# Substitutions in a minibinder against cysteine dioxygenase

The target is cysteine dioxygenase from leotiomyceta.

Target sequence: MLSYQQPVTASEPHMLRHDGPEAYPPQHHEKYRSLDLADGFHQLVRALSDVLGVSSGIDSDDVDENDLIHLMEQYSSQESQWCQYAFADPTRNYTRNLVDEGNGKSNLLLLVWNPGKASPIHDHADAHCVMKILKGTLQETLYSVPPCSSDNGSENSSGSITPPQIRKETLYHENQVTYISDKIGVHKISNPSPTDVAVSLHLYTPPHAANFGFNLFDEKTGKPTHIHQAGFYSDRGKLVEKCKF

Starting minibinder: GKTMRERMFDLWQEAIDKVTDEELQTAIDFVYENAQKILARNGDTPEEQQRIYERLMEDIEQVIKNHNQ

Predicted structure:
């Protein structure tokens, strides 16, 4: 059963303070963690972190995205296993909830998409992005941005007003996995359901968007706006500070 | 005085009230929501808060400018 608490945003003066879900306390004795009865979701989180290793982080150019894709494909989504990370907020298009940082080598995010809502068109800051649908259906619209679609080093294309060109539209259903990087293109993700929330799991490695930012692209002109840092709605099951009036 | 969060809400409200294009609204909403999360995590000092506010204003202006040109 999906049991999200709907956090109250601080954008309105009379709204109540955020009430997060009851935190899932770690079942902590360090011994019992090594005898781990962890569910399939947290086994996936650990396996993804293990594939990326424990080295000093940022320069893992040896990542084989197929290994990450295969791990994601092997998990069969069970809502009770990830619902502690799944914060819905009806005042936003979607939320970004940090699940794990892979010892500094990644960001593993869970996104909760309100019905009918979409992201902007965006790139991935030269990182791998593996997306798995945990609940519902999401549409990916893949674009090429004409000034950078195939033209390495051309400065003459700056300032051109040409809409991003749709290359492909794909519906992804529960448990399906897809991959993108800037070598493939830029994309927009949307929840086509008029009534149902969708949930997706995203692995970004290396974590460039959080550390260095990424670009949004205007749908009409293709012109970029650089966002200097990606923010998170929650961090490992805890809301990132309630909004104040 | 207004809190920094209230000032950022005012920036968003002023921008969104003037825009009817759904895609532009989505971009403005994203920039605002992202800035709020950055404020919550990184806005410990008045200087950091002011920098985040100014970035939000610039990002909203850039998104609108990019859409109109």
């Amino acid at each position: 059963m999906l049991s999200y608490q709907q956090p109250v945003t601080a954008s309105e003066p009379h709204m109540l303070r955020h009430d997060g879900p009851e935190a899932y306390p770690p079942q902590h004795h360090e011994k019992y963690r090594s005898l781990d009865l962890a569910d399939g979701f947290h086994q996936l989180v650990r396996a993804l972190s293990d594939v990326l290793g424990v080295s000093s982080g940022i320069d893992s150019d040896d990542v084989d995205e197929n290994d990450l894709i295969h791990l994601m494909e092997q998990y069969s989504s069970q809502e009770s296993q990830w619902c502690q990370y799944a914060f819905a907020d009806p005042t936003r298009n979607y939320t970004r909830n940090l699940v794990d940082e892979g010892n500094g080598k990644s960001n593993l995010l869970l996104l909760v998409w309100n019905p009918g809502k979409a992201s902007p068109i965006h790139d991935h800051a030269d990182a791998h992005c593996v997306m798995k649908i945990l609940k519902g259906t999401l549409q990916e619209t893949l674009y090429s941005v004409p000034p950078c679609s195939s033209d390495n080093g051309s400065e003459n294309s700056s300032g051109s007003i040409t809409p991003p060109q749709i290359r492909k539209e794909t519906l992804y259903h529960e448990n399906q996995v897809t991959y993108i990087s800037d070598k493939i293109g830029v994309h927009k993700i949307s929840n086509p359901s008029p009534t149902d929330v969708a949930v997706s799991l995203h692995l970004y490695t290396p974590p460039h968007a959080a550390n260095f930012g990424f670009n949004l692209f205007d749908e009409k002109t293709g012109k970029p706006t650089h966002i200097h840092q990606a923010g998170f709605y929650s961090d490992r099951g805890k809301l990132v500070e309630k909004c104040k009036f | 005085g207004k809190t920094m969060r209230e000032r950022m809400f005012d920036l968003w409200q002023e921008a969104i009230d003037k825009v009817t294009d759904e895609e532009l609204q989505t971009a403005i909403d994203f920039v605002y929501e992202n800035a709020q999360k950055i404020l919550a995590r990184n806005g410990d000092t008045p200087e950091e808060q002011q920098r985040i506010y100014e970035r939000l204003m610039e990002d909203i202006e850039q998104v609108i400018k990019n859409h109109n040109q």

All structures and binding outcomes here are computed predictions, not experimental measurements.

## R5M

R5, in the binder's first helix, has no stable target contact. With methionine here, the binder is predicted to bind about as tightly as the starting design, which remains the reference, the best design so far. M5 rests against target F245, but this added contact apparently contributes little.

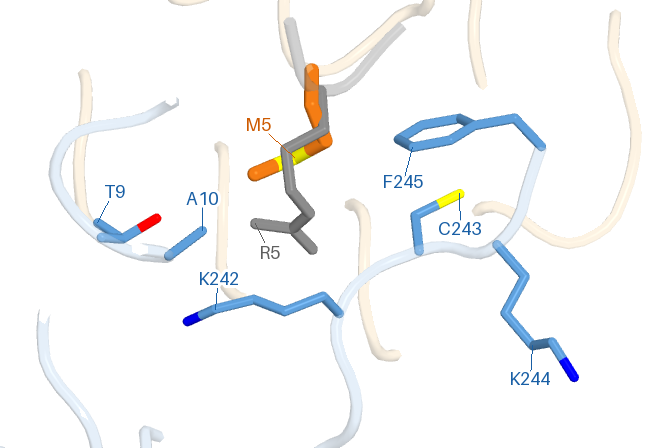
R5M near target C243 and F245, with the old side chain gray, the new one orange and target residues blue. These views use one predicted model apiece and draw its polar contacts as dashes; a bond that most other predictions lack is treated as absent in the text.

## Q62L

Binder Q62, in helix 3, lies against target T225. The leucine variant is predicted to lower affinity sharply. L62 still touches T225, but binder N66 loses its hydrogen bond to the backbone of target K223. Glutamine may help maintain this polar neighborhood in a way that leucine cannot.

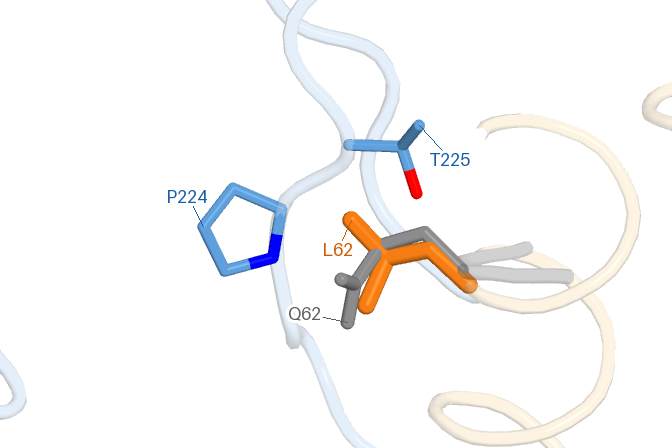
Q62L beside target P224 and T225.

## T3V+N66H

Binder T3 is a loop residue without a lasting target contact, while N66, in helix 3, hydrogen-bonds to target T221, T225 and the backbone of K223 and P224. Together, the substitutions greatly weaken predicted binding. V3 remains unengaged, and H66 keeps most of the network but loses the K223 backbone bond. The bulkier ring is a plausible cause, although its effect is not isolated.

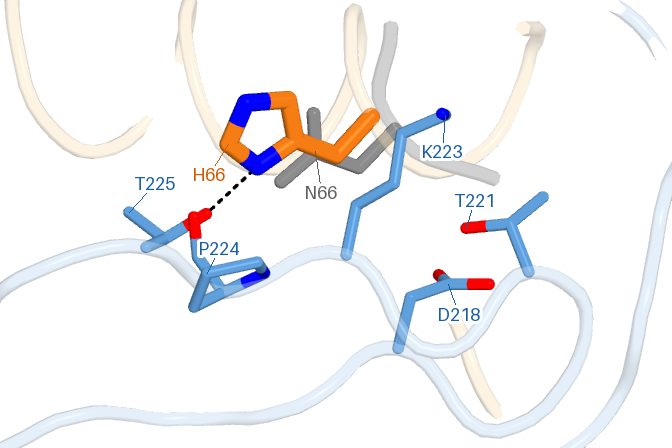
N66H among target T221, K223, P224 and T225.

## H67M

Binder H67, in helix 3, touches target D218 and K220, hydrogen-bonding to the former and, through its own backbone, to the latter. With H67M in place, the binder is expected to fall far below the reference. It cannot be placed reliably on the target. Methionine probably fails to replace histidine as a hydrogen-bond donor to the aspartate.

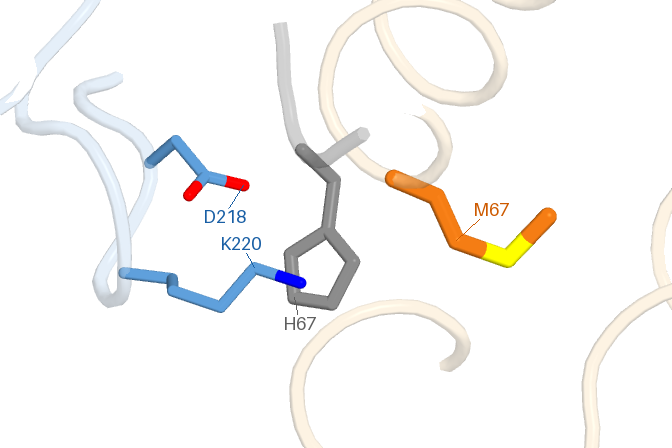
H67M overlaid on the reference pose, near target D218 and K220.

## R5Q+D59L

Binder R5 has no regular target partner, and D59, in helix 3, only grazes target T225, H226 and I227. If both are replaced, the reference is predicted to be much the better binder. No dependable bound arrangement emerges. The tolerance of R5M casts suspicion on D59L, but the aspartate's faint contacts do not explain so large a loss.

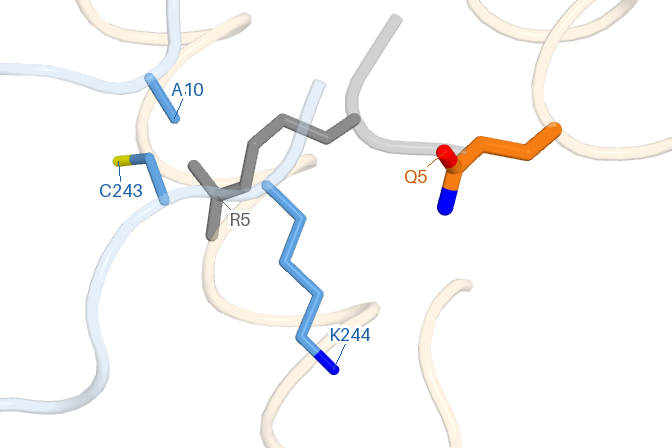
R5Q overlaid on the reference pose, near target A10, C243 and K244.

## N34H

Binder N34, in helix 2, hydrogen-bonds to the backbone of target Q229 and G231 and touches A230. With histidine here, the modelled binder holds the target far more loosely. H34 keeps the G231 bond and reaches target R96, but loses the Q229 bond. Asparagine's compact amide likely fits this loop better, and a new salt bridge from binder E33 to target R92 does not compensate.

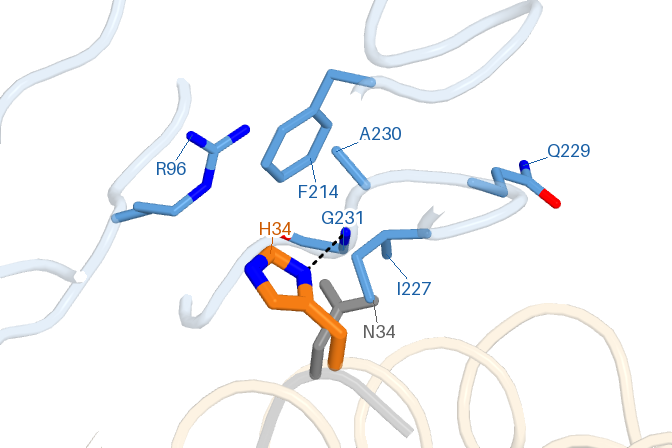
N34H beside target R96, Q229, A230 and G231.

## D29A+Q69L

Binder D29, in helix 2, makes no persistent target contact, and the terminal Q69 brushes target I161, T221 and K223. The variant is predicted to preserve affinity, so the reference stands. L69 settles more closely against those residues, but a contact at a presumably mobile chain end may be worth little.

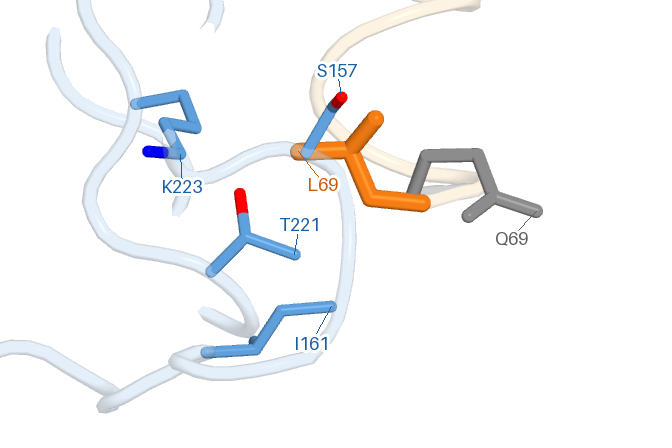
Q69L near target I161, T221 and K223.

## E23G+E33V

In binder helix 2, E23 lies against the similarly charged target E219, and E33 against target R92. This pair of substitutions severely weakens computed binding and leaves the binder's placement uncertain. Glycine and valine both favor helices less than glutamate does, so helix 2 may be destabilized, though neither can be blamed individually.

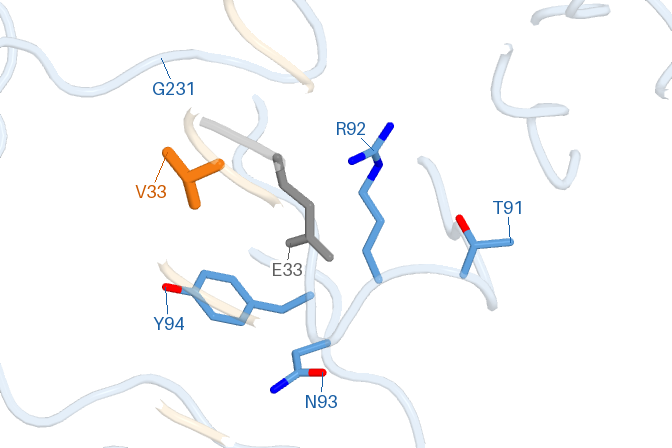
E33V overlaid on the reference pose, near target R92, N93 and Y94.

## E6R+A40I

Binder E6, in helix 1, has no consistent target contact, while A40, in helix 2, sits against target V240 and E241. With E6R+A40I in place, the binder is predicted to underperform the reference by a wide margin. No reliable complex results. Isoleucine may crowd the target loop, or the charge reversal may disturb the binder itself.

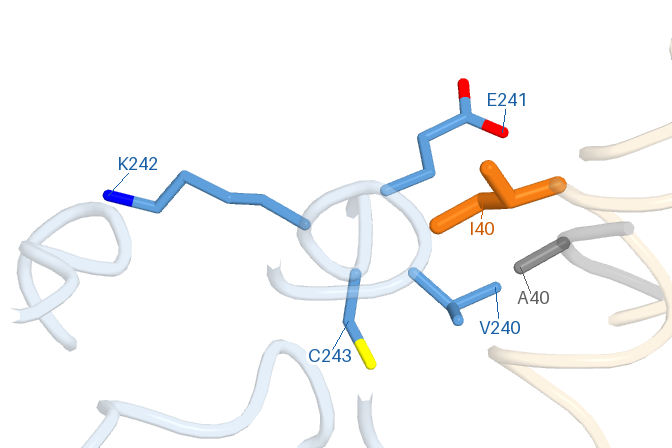
A40I overlaid on the reference pose, near target V240, E241, K242 and C243.

## N66T

Binder N66 hydrogen-bonds along the target segment from T221 to T225. If threonine takes its place, the reference is expected to remain by far the stronger binder. The variant finds no well-defined position. Threonine is polar too, but is probably too short to span the same partners.

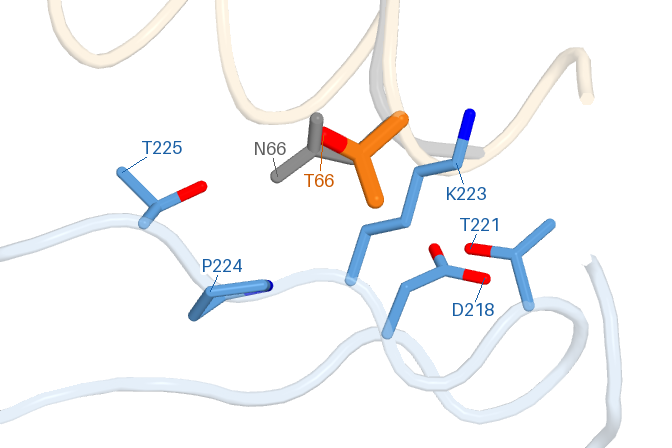
N66T overlaid on the reference pose, near target T221, K223, P224 and T225.

## E23D

Binder E23 touches target E219, bringing negative charges together. With aspartate here, the binder is predicted to bind more tightly, and this variant becomes the reference. D23 still touches E219 and the charges remain close, so the contacts alone do not explain the gain. The shorter side chain may ease crowding or repulsion.

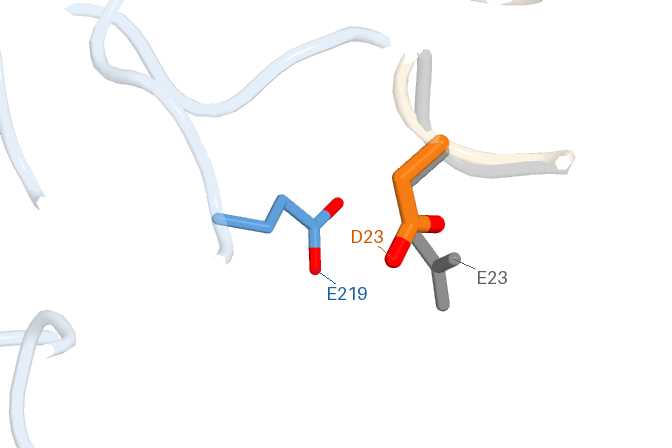
E23D beside target E219.

## E33D+N42D

In binder helix 2, E33 rests against target R92 and N42 hydrogen-bonds to target Q229. The variant is predicted to enhance affinity, and both substitutions join E23D in the reference. D33 forms a salt bridge with R92, whereas D42 loses the hydrogen bond and only skims Q229. The ion pair is a likely source of the gain, but neither substitution is tested alone.

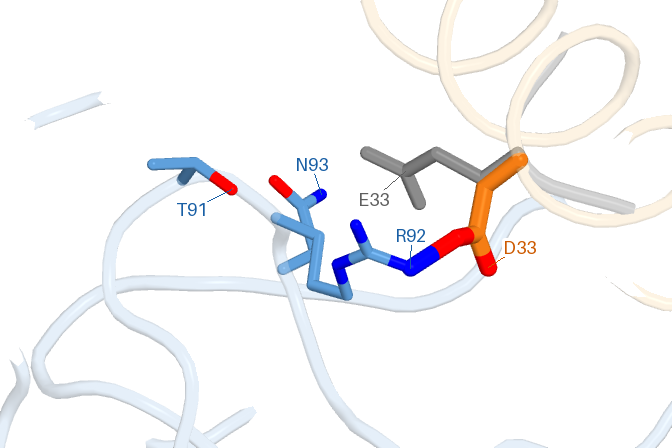
E33D beside target T91, R92 and N93.

## I38M+A40S

Also in helix 2, binder I38 contacts target Q229, and A40 contacts target V240 and E241. The substitutions have essentially no effect on predicted binding and are not carried forward. M38 keeps its partner, S40 makes only glancing contact, and binder R5 and F30 gain contacts elsewhere. Small gains and losses may cancel.

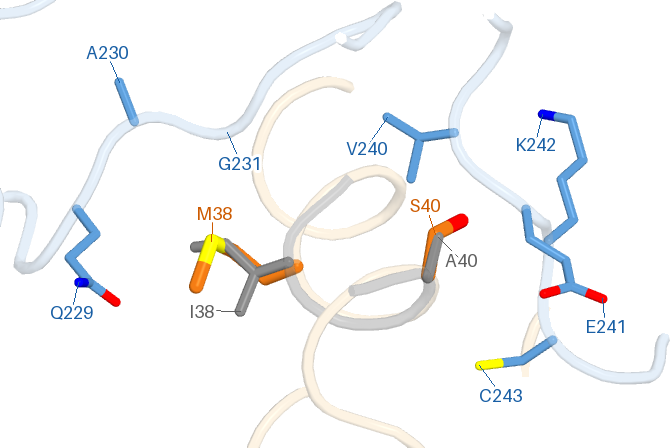
I38M+A40S near target Q229, V240 and E241.

## N66E

Binder N66 still joins helix 3 to target T221, K223, P224 and T225. With N66E in place, the binder falls far short of the reference in predicted affinity. It adopts a different pose, in which E66 has no stable target contact. Glutamate is longer, charged and unable to donate side-chain hydrogen bonds, which probably makes it a poor partner for backbone carbonyls.

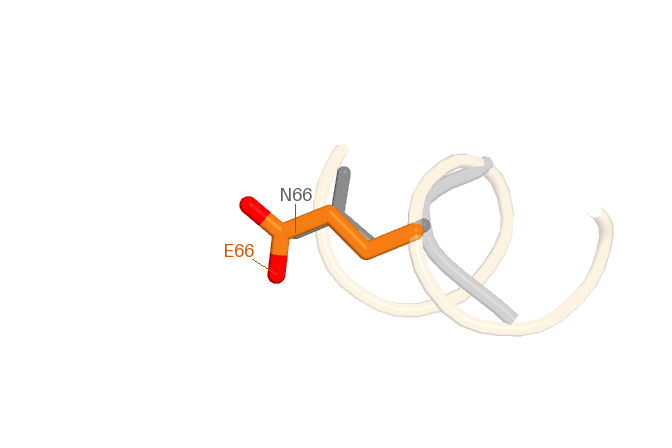
N66E, with the reference binder overlaid on the variant's pose.

## A27Q

Binder A27, in helix 2, makes no sustained contact with the target. If glutamine replaces it, the reference is predicted to be outperformed, so A27Q is carried forward. Q27 hydrogen-bonds to target D218, also the partner of binder H67. Nearby, binder D23 gains a bond to the backbone of target E219 and binder T26 meets target S119, while contacts with target Y94 and E241 lapse. The longer side chain likely helps by reaching a polar group that alanine cannot.

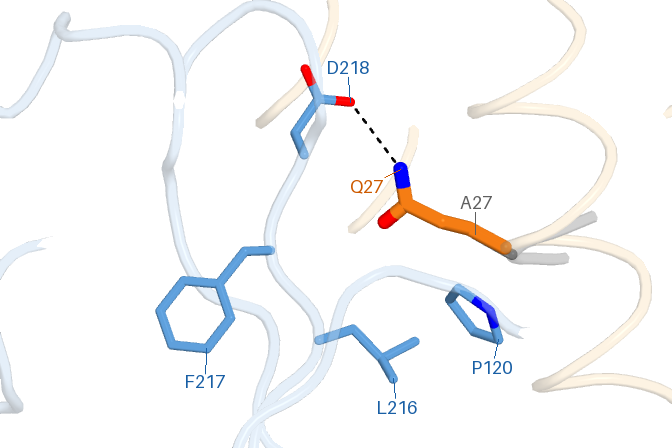
A27Q near target P120, L216, F217 and D218.

## R41L

In the current reference, binder R41, in helix 2, hydrogen-bonds to target Q229. With leucine here, modelled binding is far looser, and the substitution is not kept. The bound geometry is unresolved, but the loss of a long, charged hydrogen-bond donor is a plausible cause.

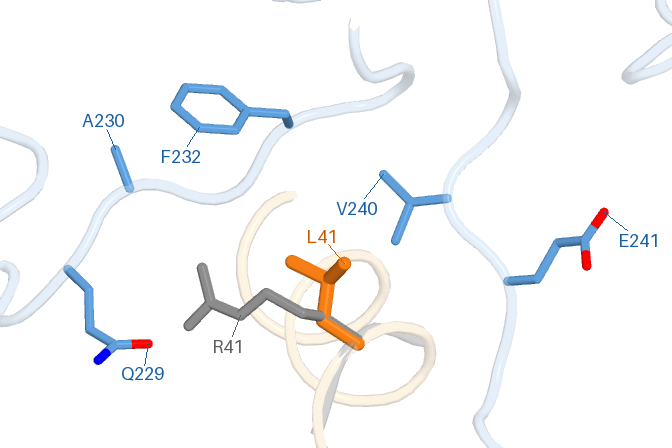
R41L overlaid on the reference pose, near target Q229, F232 and E241.

## E23D+A27Q+E33D+N42D

The best design overall combines these substitutions. It is predicted to bind far better than the starting design, with a confidently modelled interface.

Final sequence: GKTMRERMFDLWQEAIDKVTDEDLQTQIDFVYDNAQKILARDGDTPEEQQRIYERLMEDIEQVIKNHNQ

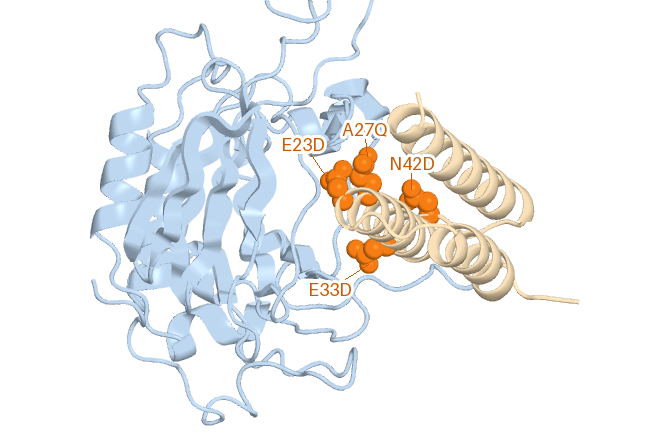
The final complex, with the target pale blue, the binder pale orange and side chains that differ from the start as orange spheres.

## What the target wants from a binder

The predictions favor a largely polar interface on binder helices 2 and 3, around a hydrophobic contact between binder F30 and target P120, F214, L216 and I227. Binder K37 lies along target G231 to Y233, and binder R55 bonds to target H228, although none of these binder positions is varied.

Single substitutions support keeping the binder's N34 and N66 for bonding to target backbone, H67 for target D218, R41 for target Q229 and Q62 beside target T225. They also favor glutamine at binder position 27 and the shorter acid at 23. Aspartate at 33, facing target R92, is favored in combination with N42D.

The predictions argue against hydrophobic replacements at binder positions 41, 62 and 67, and against reshaping the asparagines at 34 and 66, even into other polar residues. Less certainly, paired substitutions suggest keeping position 40 small, retaining D59 and avoiding poor helix formers in helix 2. Extra hydrophobic contact near the binder's ends brings no evident gain in predicted affinity.